Researcher: The target is an ACB domain-containing protein from Ditrysia, possibly just one domain of it.

Target sequence: MSDAEFQKVAEAVRNWKTRPSDNENLAMYSLYKQATIGDVNISAPGLTDVVASAKFKAWSDRKGISKDDAKKQYIDLAAQLSPKYA

Starting nanobody, numbered sequentially: EVKLVESGGGLVQPGGSLRLSCAASGSISSFDEIGWYRQTPGKQRDLVADIDRPNFMFYGDSVKGRFTISRDNTKNTVYLQMNSLKPEDTAVYYCYGTDSDGEEYWGQGTQVTVSS

Co-folded model of the target and the binder:
């Protein structure tokens, strides 16, 4: 999967006019982190920080997906969501 | 070293609005996360809102629909627009960020008081 296409799509998502739902945001966030960094590299946050915990869990659930596969999945999800939010 | 400086806090009546600003001494484009926590005395800090790279916004449940986070990369500034303020929103609000190495940066805090 071309990194140039991934970067173009990420730039387009950055400029979306309306905010996706929380679950859609978490799906996009976690794929972006997996695509750019790979497997989660931070410690679990405290359980009382609900939003940080949801972000951590979403990224952790992507563990094992290669950067290239995560880029492809990100591009596919962005295409699915773009009609609603772009 | 990046420093974060909050401003815009103050006293406001219930139902009122405030806009907080967080100015960074360096580029905020290098942060993976940047946003706002708040803390009342004797309680843990709560995430209010943040922006994650490339531009994903998350909000705490108690502020959804009332608060809006935004940023201006040309000014290295992050904003929190707080509308329909309630006494429960009274807290010290902290700007925070993390870079790609996982380092955390915190501001000194700005007091917001919602009272008639």
């Amino acid at each position: 999967m071309s990194d140039a296409e991934f970067q173009k799509v990420a730039e387009a998502v950055r400029n979306w006019k309306t905010r996706p739902s929380d679950n859609e945001n978490l799906a996009m966030y976690s794929l972006y982190k997996q695509a750019t960094i790979g497997d989660v590299n931070i410690s679990a946050p405290g359980l009382t920080d609900v939003v940080a915990s949801a972000k951590f869990k979403a990224w952790s659930d992507r563990k094992g997906i290669s950067k290239d596969d995560a880029k492809k999945q990100y591009i596919d999800l962005a295409a699915q969501l773009s009609p609603k939010y772009a | 070293e990046v420093k974060l400086v909050e401003s815009g806090g103050g006293l406001v009546q219930p139902g009122g609005s405030l806009r907080l600003s967080c100015a960074a001494s360096g580029s905020i484009s290098s942060f993976d996360e940047i946003g706002w926590y708040r803390q009342t005395p004797g309680k843990q800090r709560d995430l209010v809102a943040d922006i994650d790279r490339p531009n994903f916004m998350f909000y705490g449940d108690s502020v959804k629909g009332r608060f809006t986070i935004s940023r201006d990369n040309t000014k290295n500034t992050v904003y929190l627009q707080m509308n329909s303020l309630k006494p429960e929103d009274t807290a010290v609000y902290y700007c925070y960020g993390t870079d790609s190495d996982g380092e955390e940066y915190w501001g000194q805090g700005t007091q917001v008081t919602v009272s008639s």

Modeller: All structures and binding effects here are computed, and only experiments could confirm them.

Researcher: The first step gives the nanobody leucine in place of Pro54 and tyrosine in place of Phe58, both in CDR2. What happens?

Modeller: Pro54 rests against the target's Arg14 and Tyr32, and Phe58 against its Asn25, Leu26, Tyr29, Val51 and Lys55. The result is a predicted loss, with no reliable binding arrangement. The added hydroxyl may suit that largely greasy patch poorly, or CDR2 may need proline's rigidity.

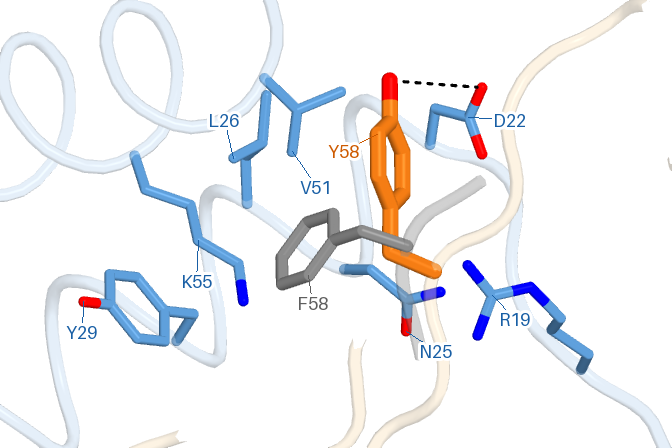
Tyrosine in place of Phe58 near Leu26, Tyr29 and Val51, with the old side chain gray, the new one orange and target residues blue. Each close-up shows one of several predicted models, with close polar atoms joined by dashes; the discussion ignores those that don't recur across predictions.

Researcher: What about lysine in place of Pro54 and glutamate in place of Phe58?

Modeller: From the same starting contacts, the modelled interface deteriorates. No dependable pose emerges. Lysine could repel the target's Arg14, and glutamate would bring charge to a surface that a nonpolar ring covered.

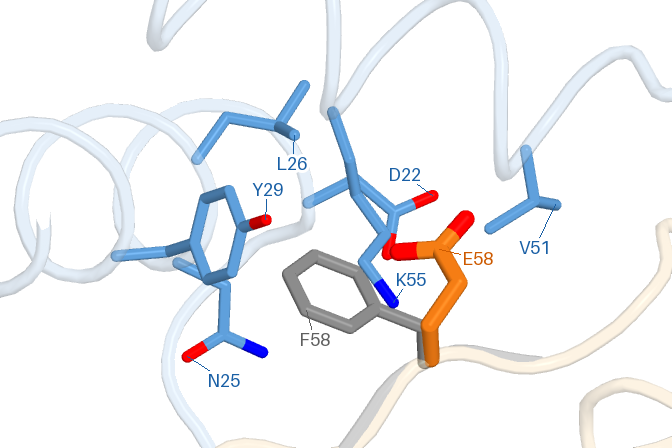
Glutamate in place of Phe58, overlaid on the earlier pose near the target's Leu26, Tyr29 and Val51.

Researcher: And arginine in place of Pro54, with glycine in place of Tyr59?

Modeller: Pro54 has those same neighbors, and Tyr59 leans on the target's Arg19. This variant is less likely to bind, by the model, and its placement is uncertain. Arginine may clash with the target's Arg14, while glycine could loosen the backbone.

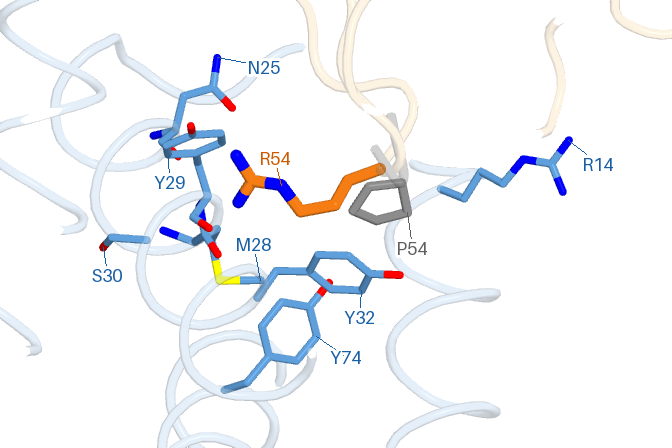
Arginine in place of Pro54, overlaid on the earlier pose near the target's Arg14 and Tyr32.

Researcher: In CDR1, what of valine in place of Asp32 and histidine in place of Glu33?

Modeller: These acids form salt bridges to the target's Lys33 and Lys55, respectively. The modelled interaction gets weaker, with no convincing pose. Removing both charges probably leaves the lysines poorly matched. The starting design remains the incumbent.

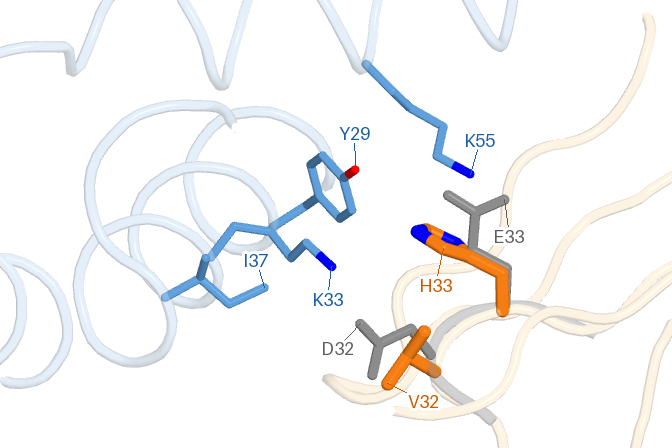
Valine in place of Asp32 and histidine in place of Glu33, overlaid on the earlier pose near the target's Lys33 and Lys55.

Researcher: How about leucine in place of Met57 and, in CDR3, arginine in place of Ser100?

Modeller: Met57 hydrogen-bonds through its backbone to the target's Asn25, while Ser100 has no lasting contact. The pair brings a predicted gain and is carried forward. Leu57 keeps that bond and adds a backbone bond to the target's Arg19. Arg100 bonds to the target's Thr36 backbone and, through its own backbone, to Asn41. These additions plausibly outweigh its closeness to the target's positive Lys67.

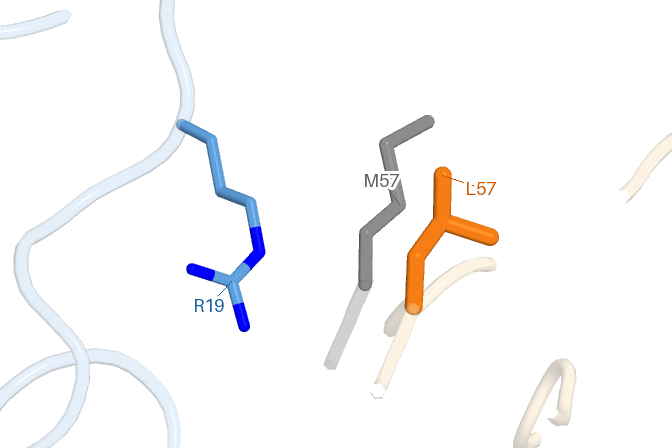
Leucine in place of Met57, beside the target's Arg19.

Researcher: Suppose we put phenylalanine in place of Asp52 and serine in place of Phe56.

Modeller: Asp52 touches the target's Tyr29 and pairs with its Lys55. Phe56 nestles among the target's Met28, Tyr29, Tyr32 and Tyr74. The predicted loss is large, and the model cannot place the nanobody with confidence. The lysine likely misses a polar partner, and serine is probably too small for the hydrophobic patch.

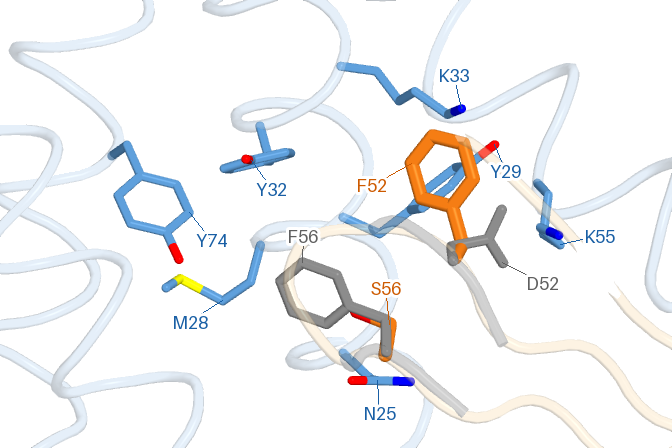
Phenylalanine in place of Asp52 and serine in place of Phe56, overlaid on the earlier pose near the target's Met28, Tyr29 and Lys55.

Researcher: What about serine in place of Asp52 and asparagine in place of Arg53?

Modeller: Asp52 has the contacts just described, and Arg53 lies against the target's Tyr32. The modelled interface improves, making this the incumbent. Ser52 still touches the target's Tyr29 and now hydrogen-bonds to its Lys55, while Asn53 keeps the tyrosine contact. The nanobody's Glu33 also gains a hydrogen bond to the target's Tyr29 and packs against its Lys33. The smaller residues may let that acid settle better.

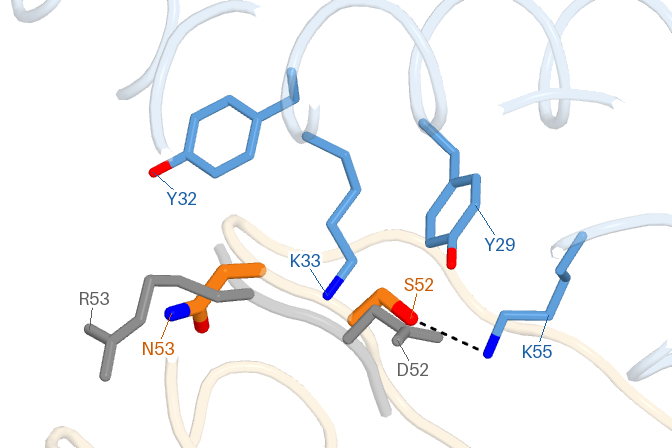
Serine in place of Asp52 and asparagine in place of Arg53, near the target's Tyr29, Tyr32 and Lys55.

Researcher: And alanine in place of Asp32, with proline in place of Leu57?

Modeller: Asp32 packs and pairs with the target's Lys33, and Leu57's backbone bonds to its Arg19 and Asn25. The variant is predicted to bind more weakly. Ala32 touches the target's Tyr32 instead, and Pro57, lacking a backbone NH, bonds only to Arg19. The nanobody shifts, gaining some CDR2 contacts but losing framework bonds to the target's Asp49. Either missing anchor could explain the slip.

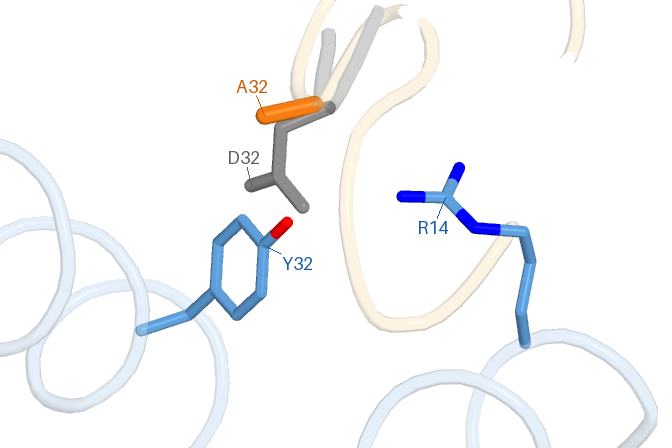
Alanine in place of Asp32 near the target's Arg14 and Tyr32, with the old binder overlaid on the new pose.

Researcher: What comes of leucine in place of Phe56 and tryptophan in place of Tyr59?

Modeller: Phe56 contacts the target's Val13, Met28, Tyr29 and Tyr32, while Tyr59 now only grazes its Val51. The modelled interaction gets much weaker. Leu56 meets the target's Asn25, Met28 and Tyr29, and Trp59 reaches its Arg19, but the nanobody's Glu33 loses its salt bridge to the target's Lys33. Branched leucine may fit poorly, though tryptophan could also be responsible.

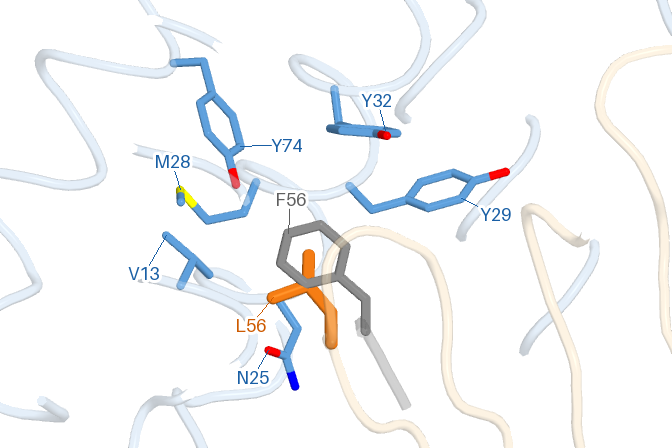
Leucine in place of Phe56, near the target's Val13, Met28, Tyr29 and Tyr32.

Researcher: How do leucine in place of Asp32 and asparagine in place of Ser52 fare?

Modeller: Asp32 pairs with the target's Lys33, and Ser52 meets its Tyr29 and Lys55. There is a large predicted loss. Asn52 preserves serine's contacts, whereas Leu32 trades the salt bridge for packing on the target's Ile37. That points toward the missing charge, though it is not tested alone.

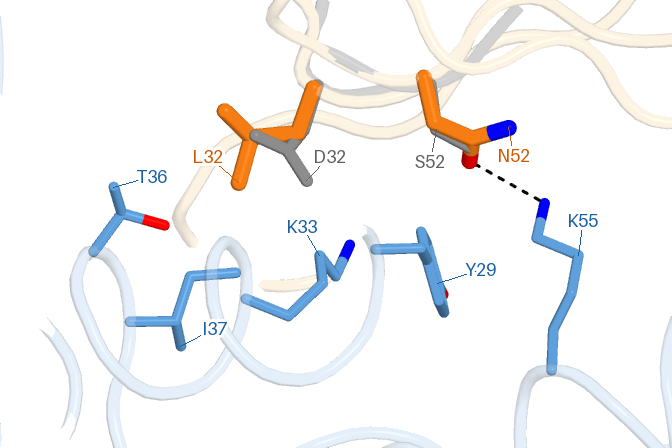
Leucine in place of Asp32 and asparagine in place of Ser52, near the target's Tyr29, Lys33, Ile37 and Lys55.

Researcher: What about isoleucine in place of Phe58 and threonine in place of Gly102?

Modeller: Phe58 covers the target's patch around Leu26, Tyr29 and Val51, and Gly102, in CDR3, brushes its Asn41 and Ile42. The variant is far less likely to bind, by the model, and has no trustworthy pose. Hydrophobicity may be insufficient without a flat ring, or threonine may strain CDR3.

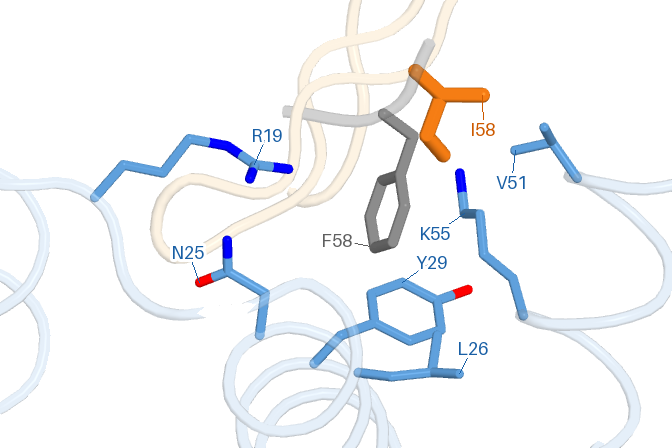
Isoleucine in place of Phe58, near the target's Leu26, Tyr29 and Val51.

Researcher: And tyrosine in place of Leu57, with asparagine in place of Phe58?

Modeller: Leu57 holds the target's Arg19 and Asn25 through its backbone, next to Phe58's patch. The modelled interface deteriorates sharply, leaving the pose unresolved. Tyrosine could in principle keep the backbone bonds, so losing the ring at 58 seems the likelier cause.

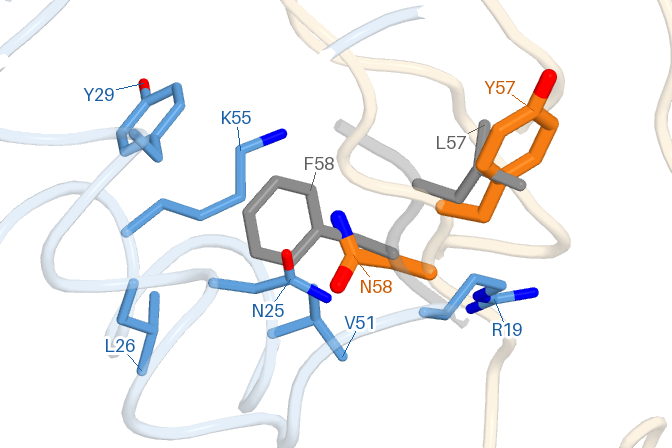
Tyrosine in place of Leu57 and asparagine in place of Phe58, near the target's Arg19, Asn25, Leu26 and Tyr29.

Researcher: What of methionine in place of Phe56 and aspartate in place of Phe58?

Modeller: The two rings cover neighboring patches that share the target's Tyr29. This design is predicted to bind far more weakly, with no settled arrangement. Aspartate probably pays heavily for shedding water beside the target's Leu26 and Val51.

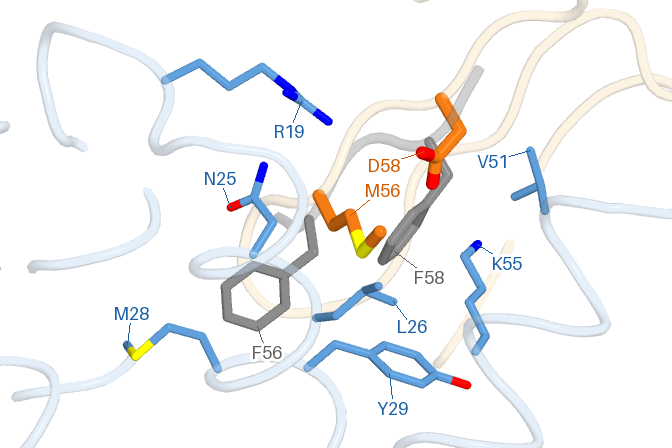
Methionine in place of Phe56 and aspartate in place of Phe58, near the target's Leu26, Met28, Tyr29 and Val51.

Researcher: Suppose methionine in place of Phe56 comes with lysine in place of Glu103.

Modeller: Phe56 touches the target's Val13, Met28, Tyr29 and Tyr32, while Glu103, in CDR3, has no regular partner. The modelled interaction gets stronger, and both replacements join the incumbent. Met56 lies against the target's Pro20, Asn25 and Met28, and the nanobody's Pro54 gains contact with the target's Ala10 and Val13. Flexible methionine may let the loop sit closer. Lys103 makes no steady contact, but could matter through overall charge.

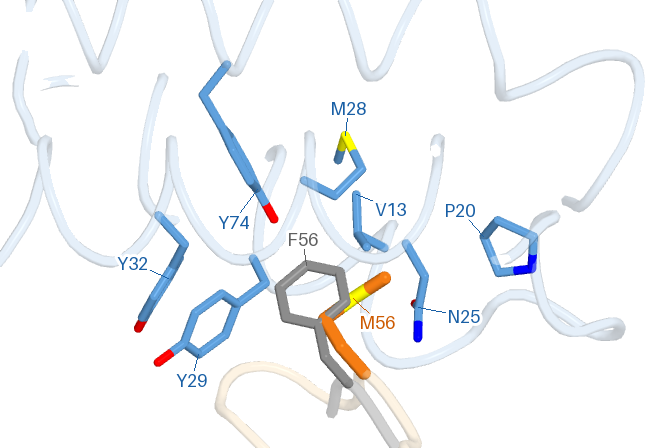
Methionine in place of Phe56, near the target's Pro20, Asn25 and Met28.

Researcher: What if we return to phenylalanine in place of Met56 and serine in place of Arg100?

Modeller: Met56 has those new contacts, and Arg100 engages the target's Thr36 and Asn41. The outcome is a predicted loss. Phe56 regains its aromatic neighbors, but the nanobody's Pro54 leaves the target's Val13. Ser100 keeps the bond to the target's Asn41 and touches its Ile37, but loses Thr36. Either looser loop seating or serine's shorter reach could account for it.

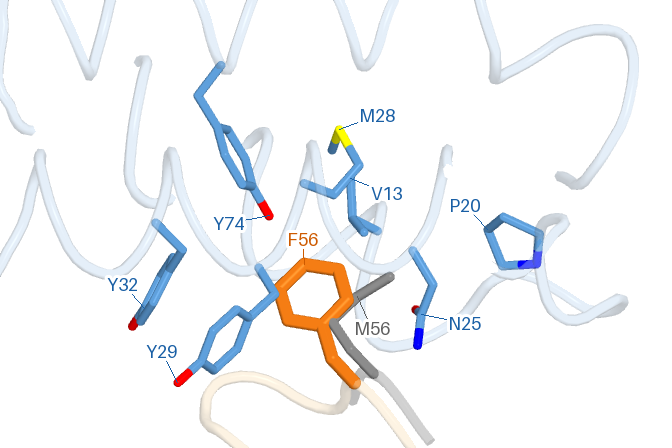
Phenylalanine in place of Met56, near the target's Val13, Met28, Tyr29 and Tyr32.

Researcher: How about methionine in place of Ile34 in CDR1 and leucine in place of Thr98 in CDR3?

Modeller: Neither old residue contacts the target consistently. The variant is predicted to bind more tightly and becomes the incumbent. Leu98 packs against the target's Ile42, a plausible hydrophobic benefit, and the nanobody's Arg71 no longer sits near the target's like-charged Arg14. Met34 has no steady contact, so any contribution from it is probably indirect.

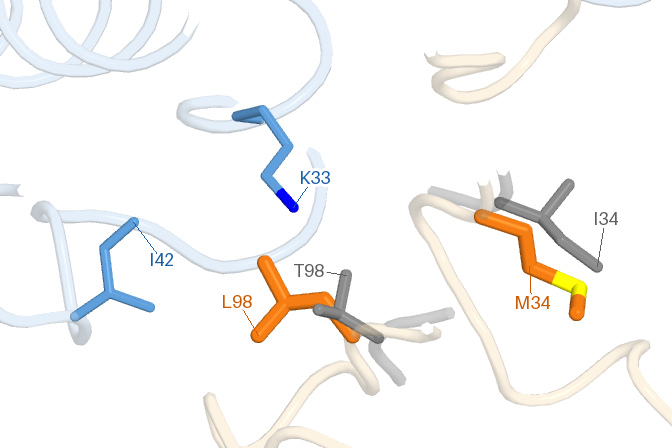
Methionine in place of Ile34 and leucine in place of Thr98, with the target's Lys33 and Ile42.

Researcher: And leucine in place of Met56, with glycine in place of Asp101?

Modeller: Met56 now rests on the target's Asn25, Met28 and Tyr29, and Asp101 only skims its Asn41. The predicted loss is large. Leu56 keeps the target's Met28 and Tyr29 but leaves Asn25, while Gly101 stays marginal. Such modest contact changes hardly explain the drop; leucine's shape or a floppier CDR3 might.

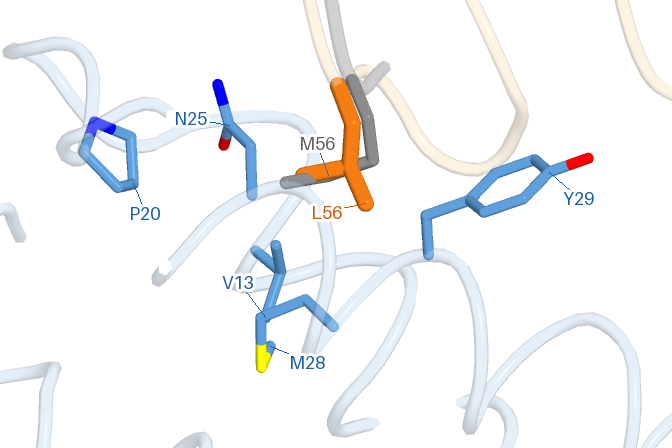
Leucine in place of Met56, near the target's Asn25, Met28 and Tyr29.

Researcher: What about arginine in place of Asn55 and phenylalanine in place of Leu57?

Modeller: Asn55 packs on the target's Arg14 and bonds to its backbone, while Leu57 bonds to its Arg19 and Asn25. The modelled interface deteriorates, although the new residues keep all these contacts. The nanobody's Asp46 comes near the target's Asp49, and Arg55 sets a positive charge beside the target's Arg14. Repulsion is a possible cause.

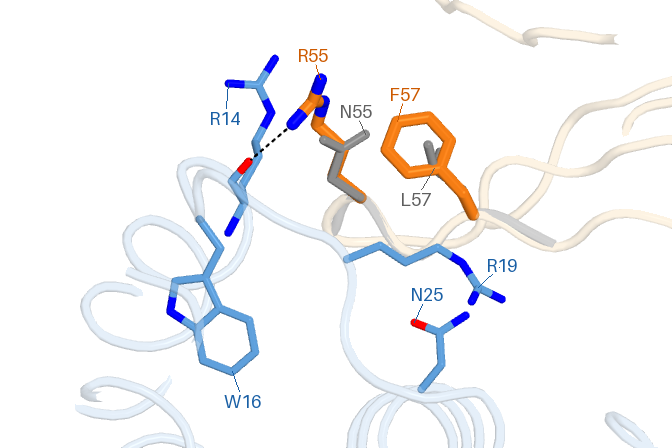
Arginine in place of Asn55 and phenylalanine in place of Leu57, near the target's Arg14, Arg19 and Asn25.

Researcher: Which design is best overall?

Modeller: The incumbent carrying Met34, Ser52, Asn53, Met56, Leu57, Leu98, Arg100 and Lys103. Its interface is confidently modelled, and it shows a large predicted gain over the start.

Final sequence: EVKLVESGGGLVQPGGSLRLSCAASGSISSFDEMGWYRQTPGKQRDLVADISNPNMLFYGDSVKGRFTISRDNTKNTVYLQMNSLKPEDTAVYYCYGLDRDGKEYWGQGTQVTVSS

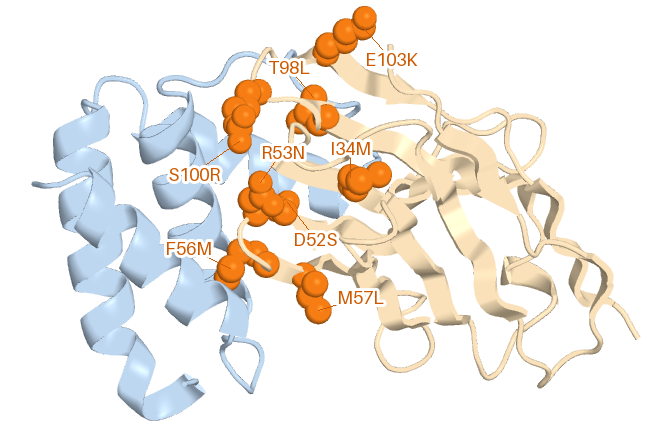
The final complex, with the target pale blue, the binder pale orange and side chains that differ from the start as orange spheres.

Researcher: What does this target want from a binder?

Modeller: Replacements came in pairs, so individual preferences are inferences. The predictions favor a nonpolar CDR2 core: Phe58 against the target's Leu26, Tyr29 and Val51, flexible Met56 against its Met28, and compact Pro54 by its Val13 and Arg14. Position 57 should keep its backbone bonds to the target's Arg19 and Asn25.

The target's Lys33 and Lys55 suit the nanobody's acidic Asp32, Glu33 and Asp50, supported by small polar residues at 52 and 53. In CDR3, hydrophobic Leu98 covers the target's Ile42 and Arg100 holds its Asn41. The unchanged framework residues Tyr37, Gln44 and Leu47 grip the target's Thr48 and Asp49, and Lys64 pairs with its Asp22.

The predictions argue against replacing Phe58 or Pro54, removing the CDR1 acids, using leucine or serine at 56 or proline at 57, and adding positive charge beside the target's Arg14.